Mutating a nanobody against a Paenibacillus DUF3024 protein

The nanobody covered two patches on its target, a DUF3024 domain-containing protein from Paenibacillus. Its CDR2 lay against a pair of strands and an adjoining loop with exposed hydrophobic side chains. CDR1, CDR3 and part of the framework met a tryptophan and the loops around it.

Target sequence: MDDFTKKRIQKIMNNYTENALPEHIKSQIKVGYKIRGNNVTLFQERQAFRSDQWVQLPIAQFRLAENVWKVYWQDSKNKWHFVDDIEPSENFEAQLEIVNNGHNGVFMLY

Starting nanobody sequence: DVQLQASGGGSVQAGGSLRLSCVASQNIVNINKMGWYRQVPGSQRERVALIYNDLLIYAGSVEGRFTISRDNAKNSIYLQMNNLKPEDSAVYYCRADLDGIYWGQGTQVTVSS

Here is the predicted structure of the unmutated complex.
């Protein structure tokens, strides 16, 4: 994606991930994002039960193609699938809001 | 296409225990992401417990009281629920993430004071 769009997405995602979780949860769970090419990946990080291992749990991926954002979920073999009942949209914030609200249990922040 | 069948719900007094079972229509040995979710009327489903590869993840509200496990020989996952509270009352669903998102039919858990 172009530098203008990338900077805009970074501003949105920085604000979102800093404010997504209640304060009492933030000590145990972190929400973060990364941008790679046209893909914005939202993820949770936490320790697994009775383990020193930190786990990165993907929440959603937003893919920009043909000026629209498509929302993806990740399967058990780390492959991403389009969520076909979420319409592609030019409005990234609308797609982020759908993910934030869970979409009937497809996405989980914490 | 995976079909999941959840069972083991019921009514119990606070402090009691229940064990939920979820049987898959196919071999689950290669399904590395399976879990239990719950929903009360008027709310979104919430994740209760997840098996992610060999790691276990719990919602904070159930950690220490609930235990998720899997039995590949029986194509099943389980949720052992101990020290149940009225706020645990919900319809419980099992879920598997494979080439799609597959949900079981719900099983009702009702915890009375």

All structures and effects on binding were computed, not measured. Numbering is sequential along each chain and follows no antibody scheme. Every mutation was made in the nanobody, and each mutant was built from and compared with the best design so far, called the template.

1. The N53L/L55N/D97E mutant was predicted to bind far worse than the template. In CDR2, N53 had only grazed target S76, while L55 had rested on target A48 and V55. In CDR3, D97 had lain against target W73 and hydrogen-bonded through its backbone to target S76. The mutant could not be placed reliably, so its contacts were unknown. A polar asparagine may have suited the hydrophobic patch poorly, but no mutation could be singled out.

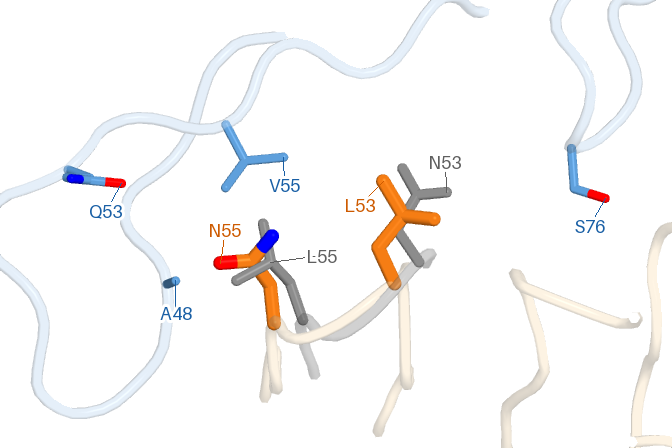
L55N and N53L near target A48, Q53, V55 and S76, with old side chains gray, new ones orange and target residues blue. Each close-up shows one of several predicted models, with close polar atoms joined by dashes; the discussion ignores those that don't recur across predictions.

2. In predicted binding, L55Y/R95L/L98T was a large step backward, and no dependable binding arrangement emerged. In CDR3, R95L removed a side chain that had hydrogen-bonded to the backbone of target G105, a bond that a leucine side chain cannot make. L55 had touched target A48 and V55, whereas L98 had made only marginal contacts. Losing the arginine was one plausible cause, though it was not tested alone.

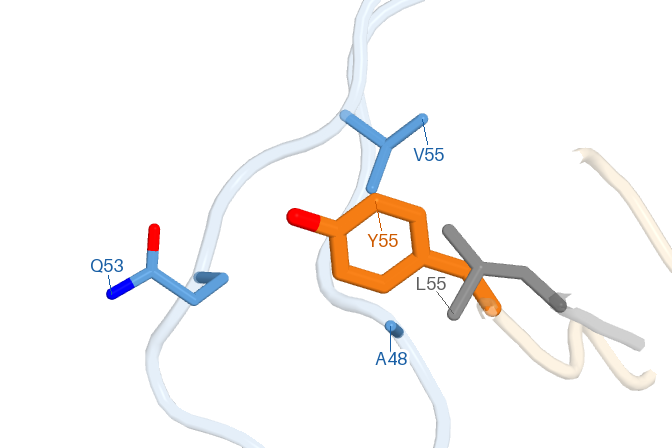
L55Y beside target A48, Q53 and V55.

3. I57F made the nanobody bind better in the prediction, and this mutant became the template. The CDR2 isoleucine had sat against target R46 and L57. Phenylalanine kept both and also reached target Q47, A48 and V55. Its broad, flat ring probably covered the face of these strands more completely than the smaller, branched side chain had.

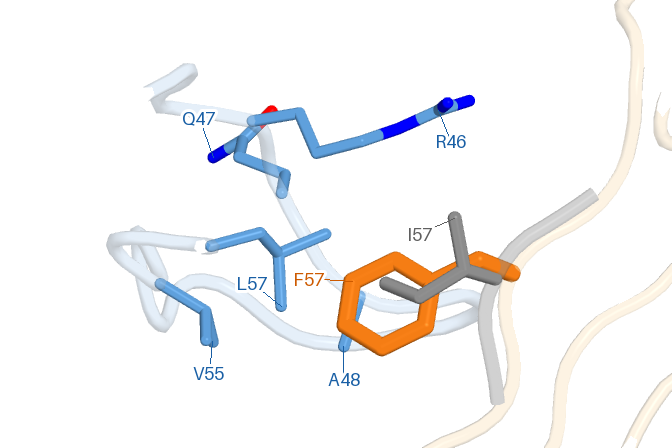
I57F among target R46, Q47, A48, V55 and L57.

4. The modelled interaction of the L56N mutant kept the strength of the template, and the mutation was not adopted. With either side chain, this CDR2 residue formed a backbone-to-backbone hydrogen bond with target F49. A contact made by main-chain atoms can survive a switch from a hydrophobic to a polar side chain, which likely explained the tolerance.

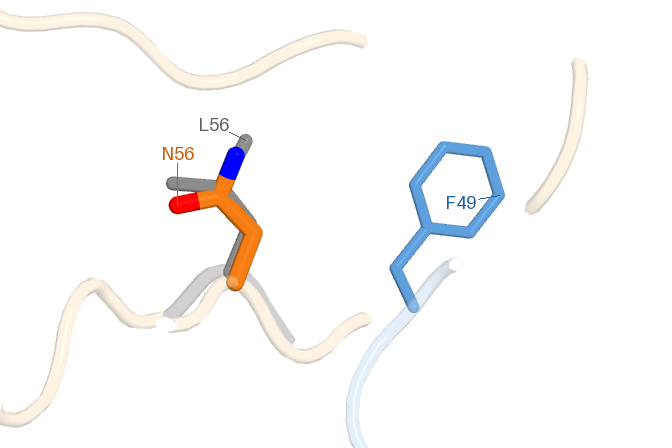
L56N next to target F49.

5. In the L55W mutant, predicted binding was preserved, and the template stayed as it was. Tryptophan retained the leucine's contacts with target A48 and V55 and extended to target S51 and Q53. These added partners were polar, so covering them may have offered little hydrophobic benefit.

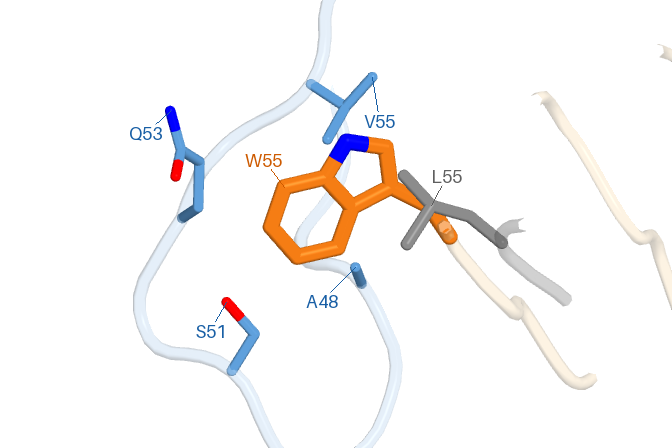
L55W with target A48, S51, Q53 and V55.

6. The F57R/D97T/D99P mutant's computed binding fell far below the template's, and its position on the target was uncertain. Arginine put a flexible, charged side chain where F57 had covered the target strands. In CDR3, D97T altered a residue that had contacted target W73 and S76. D99 had barely reached the target, but proline there could have constrained the loop. Any of these might have contributed.

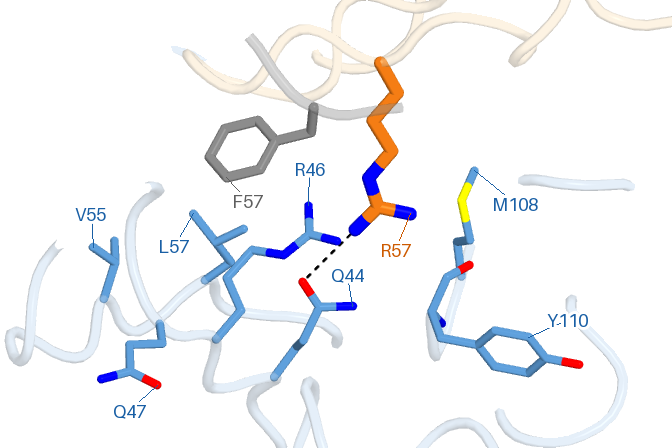
F57R amid target Q44, R46, Q47, V55, L57, M108 and Y110.

7. In predicted binding, N30D/I31L/K33R was an improvement, and all three CDR1 mutations were carried forward. K33 had leaned on target S76. Arginine kept that contact and, with its branched, donor-rich tip, hydrogen-bonded to target Q74, N78 and the backbone of D75. Positions 30 and 31 went from brushing the target to having no steady contact. Elsewhere, nanobody R95 gained a bond to the backbone of target V106, while D97 lost contact with target W73. The arginine's bonds were the most visible change, but the gain could be credited only to the set.

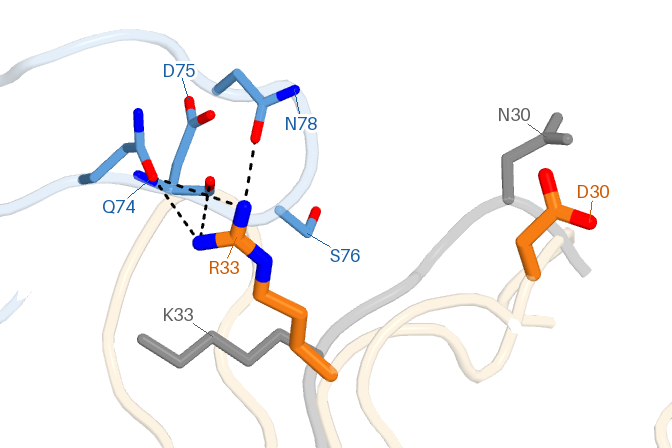
K33R and N30D with target Q74, D75, S76 and N78.

8. F57R/Y58F/D99E made the nanobody bind far worse in the prediction, leaving no trustworthy model of the complex. Y58F and D99E were chemically conservative, the first at a CDR2 residue touching target R46 and F49, the second at one just reaching target W73. F57R again replaced the ring covering the target strands with a charge. Its presence in both this mutant and mutant 6 made it the leading suspect, without isolating it.

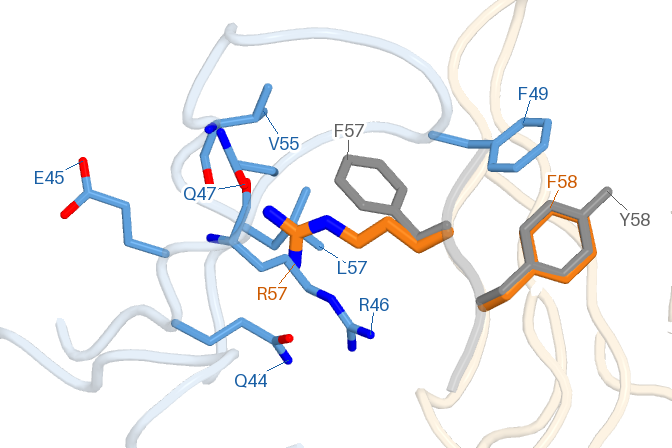
F57R and Y58F, laid onto the earlier design's pose, near target R46, Q47, F49, V55 and L57.

9. Tried on the updated template, L56N kept the same predicted binding strength and was again left out. The main-chain hydrogen bond to target F49 persisted, supporting the idea that position 56 worked chiefly through its backbone.

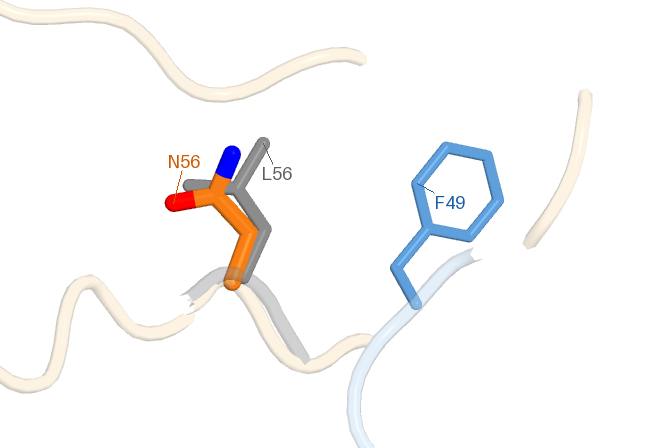
L56N alongside target F49.

10. In the Y58A mutant, modelled binding was preserved, and the template kept its tyrosine. Alanine maintained the backbone hydrogen bond to target R46 but gave up the ring's contact with target F49. Nanobody L55, F57 and E63 also lost contacts, while nanobody L31 and N32 gained some with target S76. Either the ring contributed little or the CDR1 gains offset its loss.

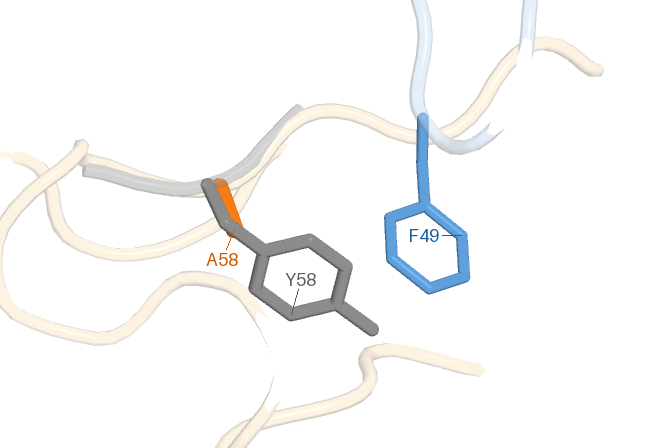
Y58A beside target F49.

11. The Y52I mutant underperformed the template in predicted binding and was dropped. Both tyrosine and isoleucine at this CDR2 position rested on target L57, so the contacts did not explain the decline. A flat ring may simply have fitted this spot better than a branched aliphatic side chain.

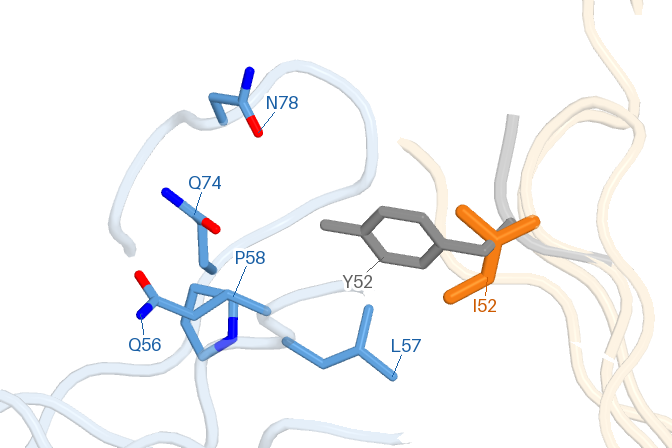
Y52I near target Q56, L57, P58, Q74 and N78.

12. In computed binding, L50M was neither a gain nor a loss, and it was not retained. Leucine and methionine at this CDR2 position both only skimmed target L57, consistent with a mild exchange between similarly sized hydrophobic residues. Nanobody D97 regained its contact with target W73, with no evident benefit.

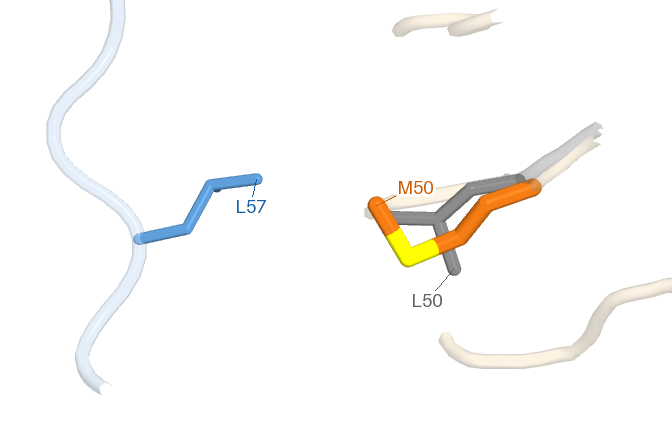
L50M next to target L57.

13. R33I made no appreciable difference to predicted binding, and arginine stayed in the template. Isoleucine lost the hydrogen bonds to target Q74, D75 and N78, but still lay against target S76 and bonded to it through its backbone. Nanobody N32 gained a bond to the backbone of target S76, while R95 lost its bond to target V106. The polar network of R33 thus appeared dispensable, perhaps because CDR1 could hold the same target loop in another way.

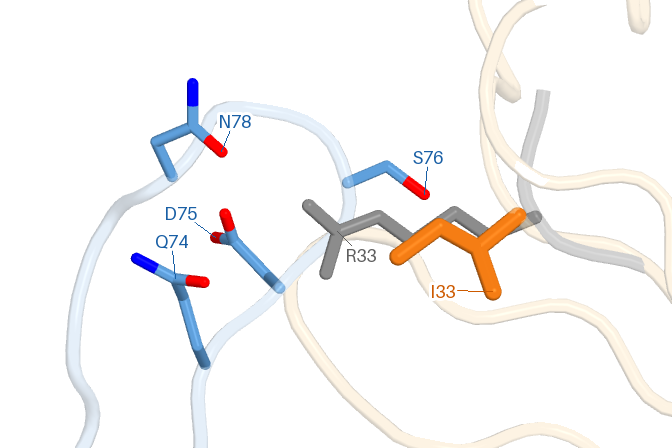
R33I with target Q74, D75, S76 and N78.

14. The modelled interaction of the L55F mutant was about as strong as the template's, so leucine remained. Phenylalanine touched target A48 and V55, as leucine had, and added target Q53. Nanobody R33 and Y52 picked up contacts with target D75 and V55, respectively. As with tryptophan, the extra bulk brought no advantage, suggesting that leucine already covered the useful part of this patch.

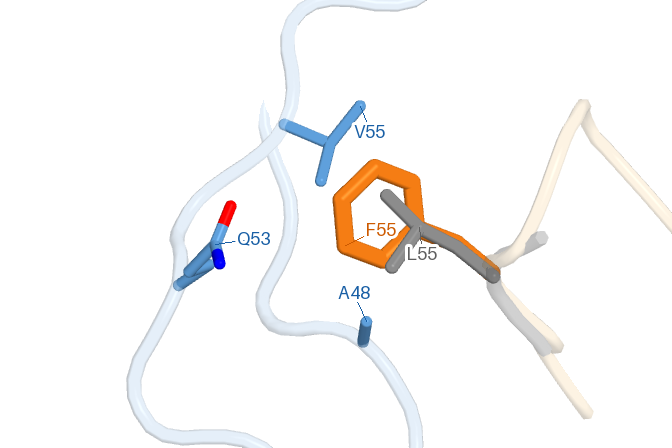
L55F beside target A48, Q53 and V55.

15. In the I101D mutant, predicted binding was maintained, and the template was unchanged. The CDR3 isoleucine had contacted target W73 and V106, and aspartate kept only the latter. Nanobody R33, L55 and R95 also lost contacts, whereas L31 and N32 gained some on the target loop at S76 and K77. These gains may have compensated, or position 101 may have been exposed enough to accept a charge.

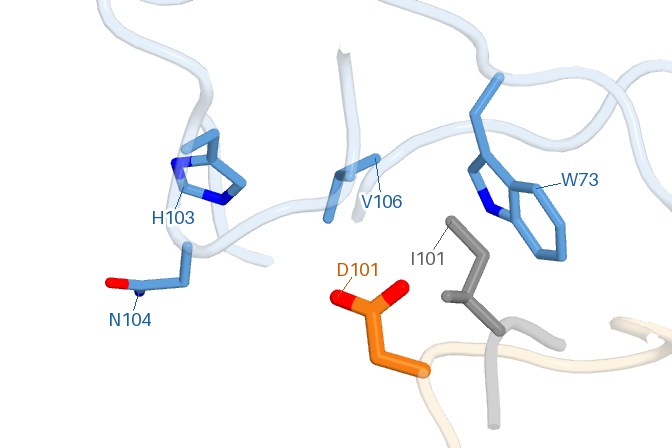
I101D near target W73, H103, N104 and V106.

16. The G100S mutant outperformed the template in predicted binding and replaced it. Both glycine and serine at this CDR3 position scarcely reached target W73, so direct contact did not explain the gain. Instead, nanobody L31 settled against target S76, and N32 hydrogen-bonded to that residue's backbone. Meanwhile, L55 lost contact with target V55, and R95 its bond to target V106. Serine is less flexible than glycine and may have steadied CDR3. Similar CDR1 contacts had appeared in neutral mutants, so they were probably not the whole reason.

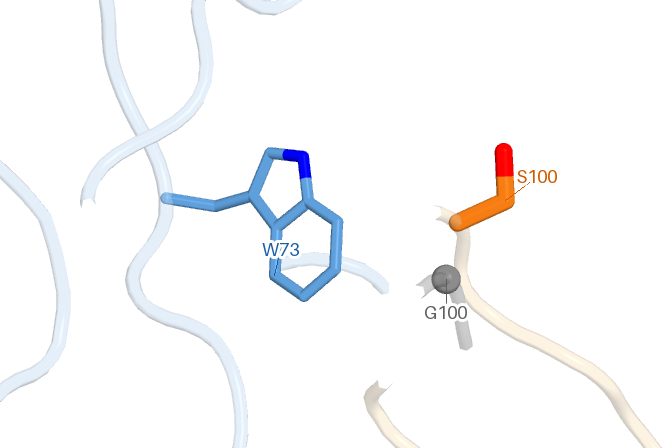
G100S beside target W73.

17. In predicted binding, L31I/L56N/D99N was a large step backward and was discarded. Isoleucine at 31 only grazed target S76, where leucine had rested against it. N56 kept the backbone bond to target F49, and N99, now uncharged, stayed at the fringe of the interface. The CDR1 hydrogen bonds rearranged: N32 traded its backbone-to-backbone bond with target S76 for other bonds to that residue and lost target N78, while R33 shifted from the backbone of target D75 to that of Q74. Since L56N had been neutral on earlier templates, L31I, D99N or the combination was the likelier cause.

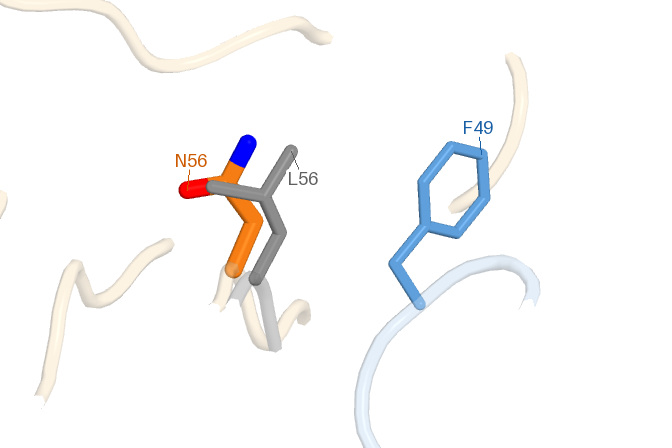
L56N with target F49.

The best design overall was mutant 16, which carried N30D/I31L/K33R/I57F/G100S. It was predicted to bind far better than the starting nanobody, and its interface was modelled with confidence.

Final nanobody sequence: DVQLQASGGGSVQAGGSLRLSCVASQNIVDLNRMGWYRQVPGSQRERVALIYNDLLFYAGSVEGRFTISRDNAKNSIYLQMNNLKPEDSAVYYCRADLDSIYWGQGTQVTVSS

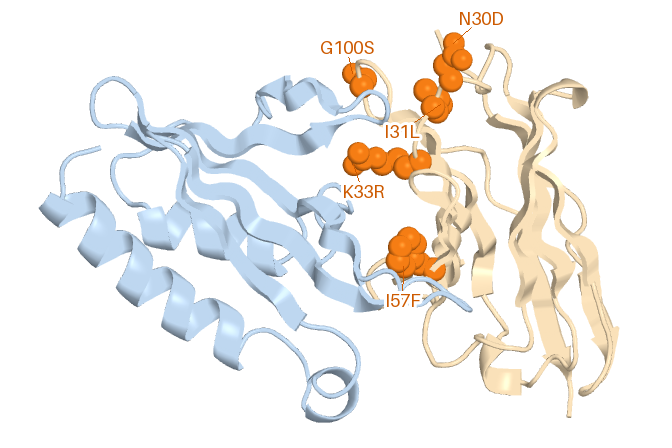
The whole final complex, with the target pale blue, the nanobody pale orange and side chains that differ from the start as orange spheres.

On the target strands, the predictions favored aromatic side chains from CDR2. Phenylalanine surpassed isoleucine at nanobody position 57, spanning target R46, Q47, A48, V55 and L57, and tyrosine surpassed isoleucine at 52. Position 55 accepted leucine, phenylalanine or tryptophan about equally. Positions 56 and 58 bonded to target F49 and R46 through their backbones and tolerated asparagine and alanine, respectively.

Around target S76, the predictions favored a CDR1 combining close packing with hydrogen bonds, supplied by the stretch D30, L31, N32 and R33, although isoleucine also served at 33. In CDR3, they preferred serine to glycine at 100. Nanobody D97 and R95 engaged target S76 and G105, while position 101 did not need to be hydrophobic.

The predictions disfavored combinations that put arginine at nanobody position 57 or replaced R95, D97 or D99, including one that also returned position 31 to isoleucine. Those mutations were only tried in groups, so each remained a warning rather than an established cause.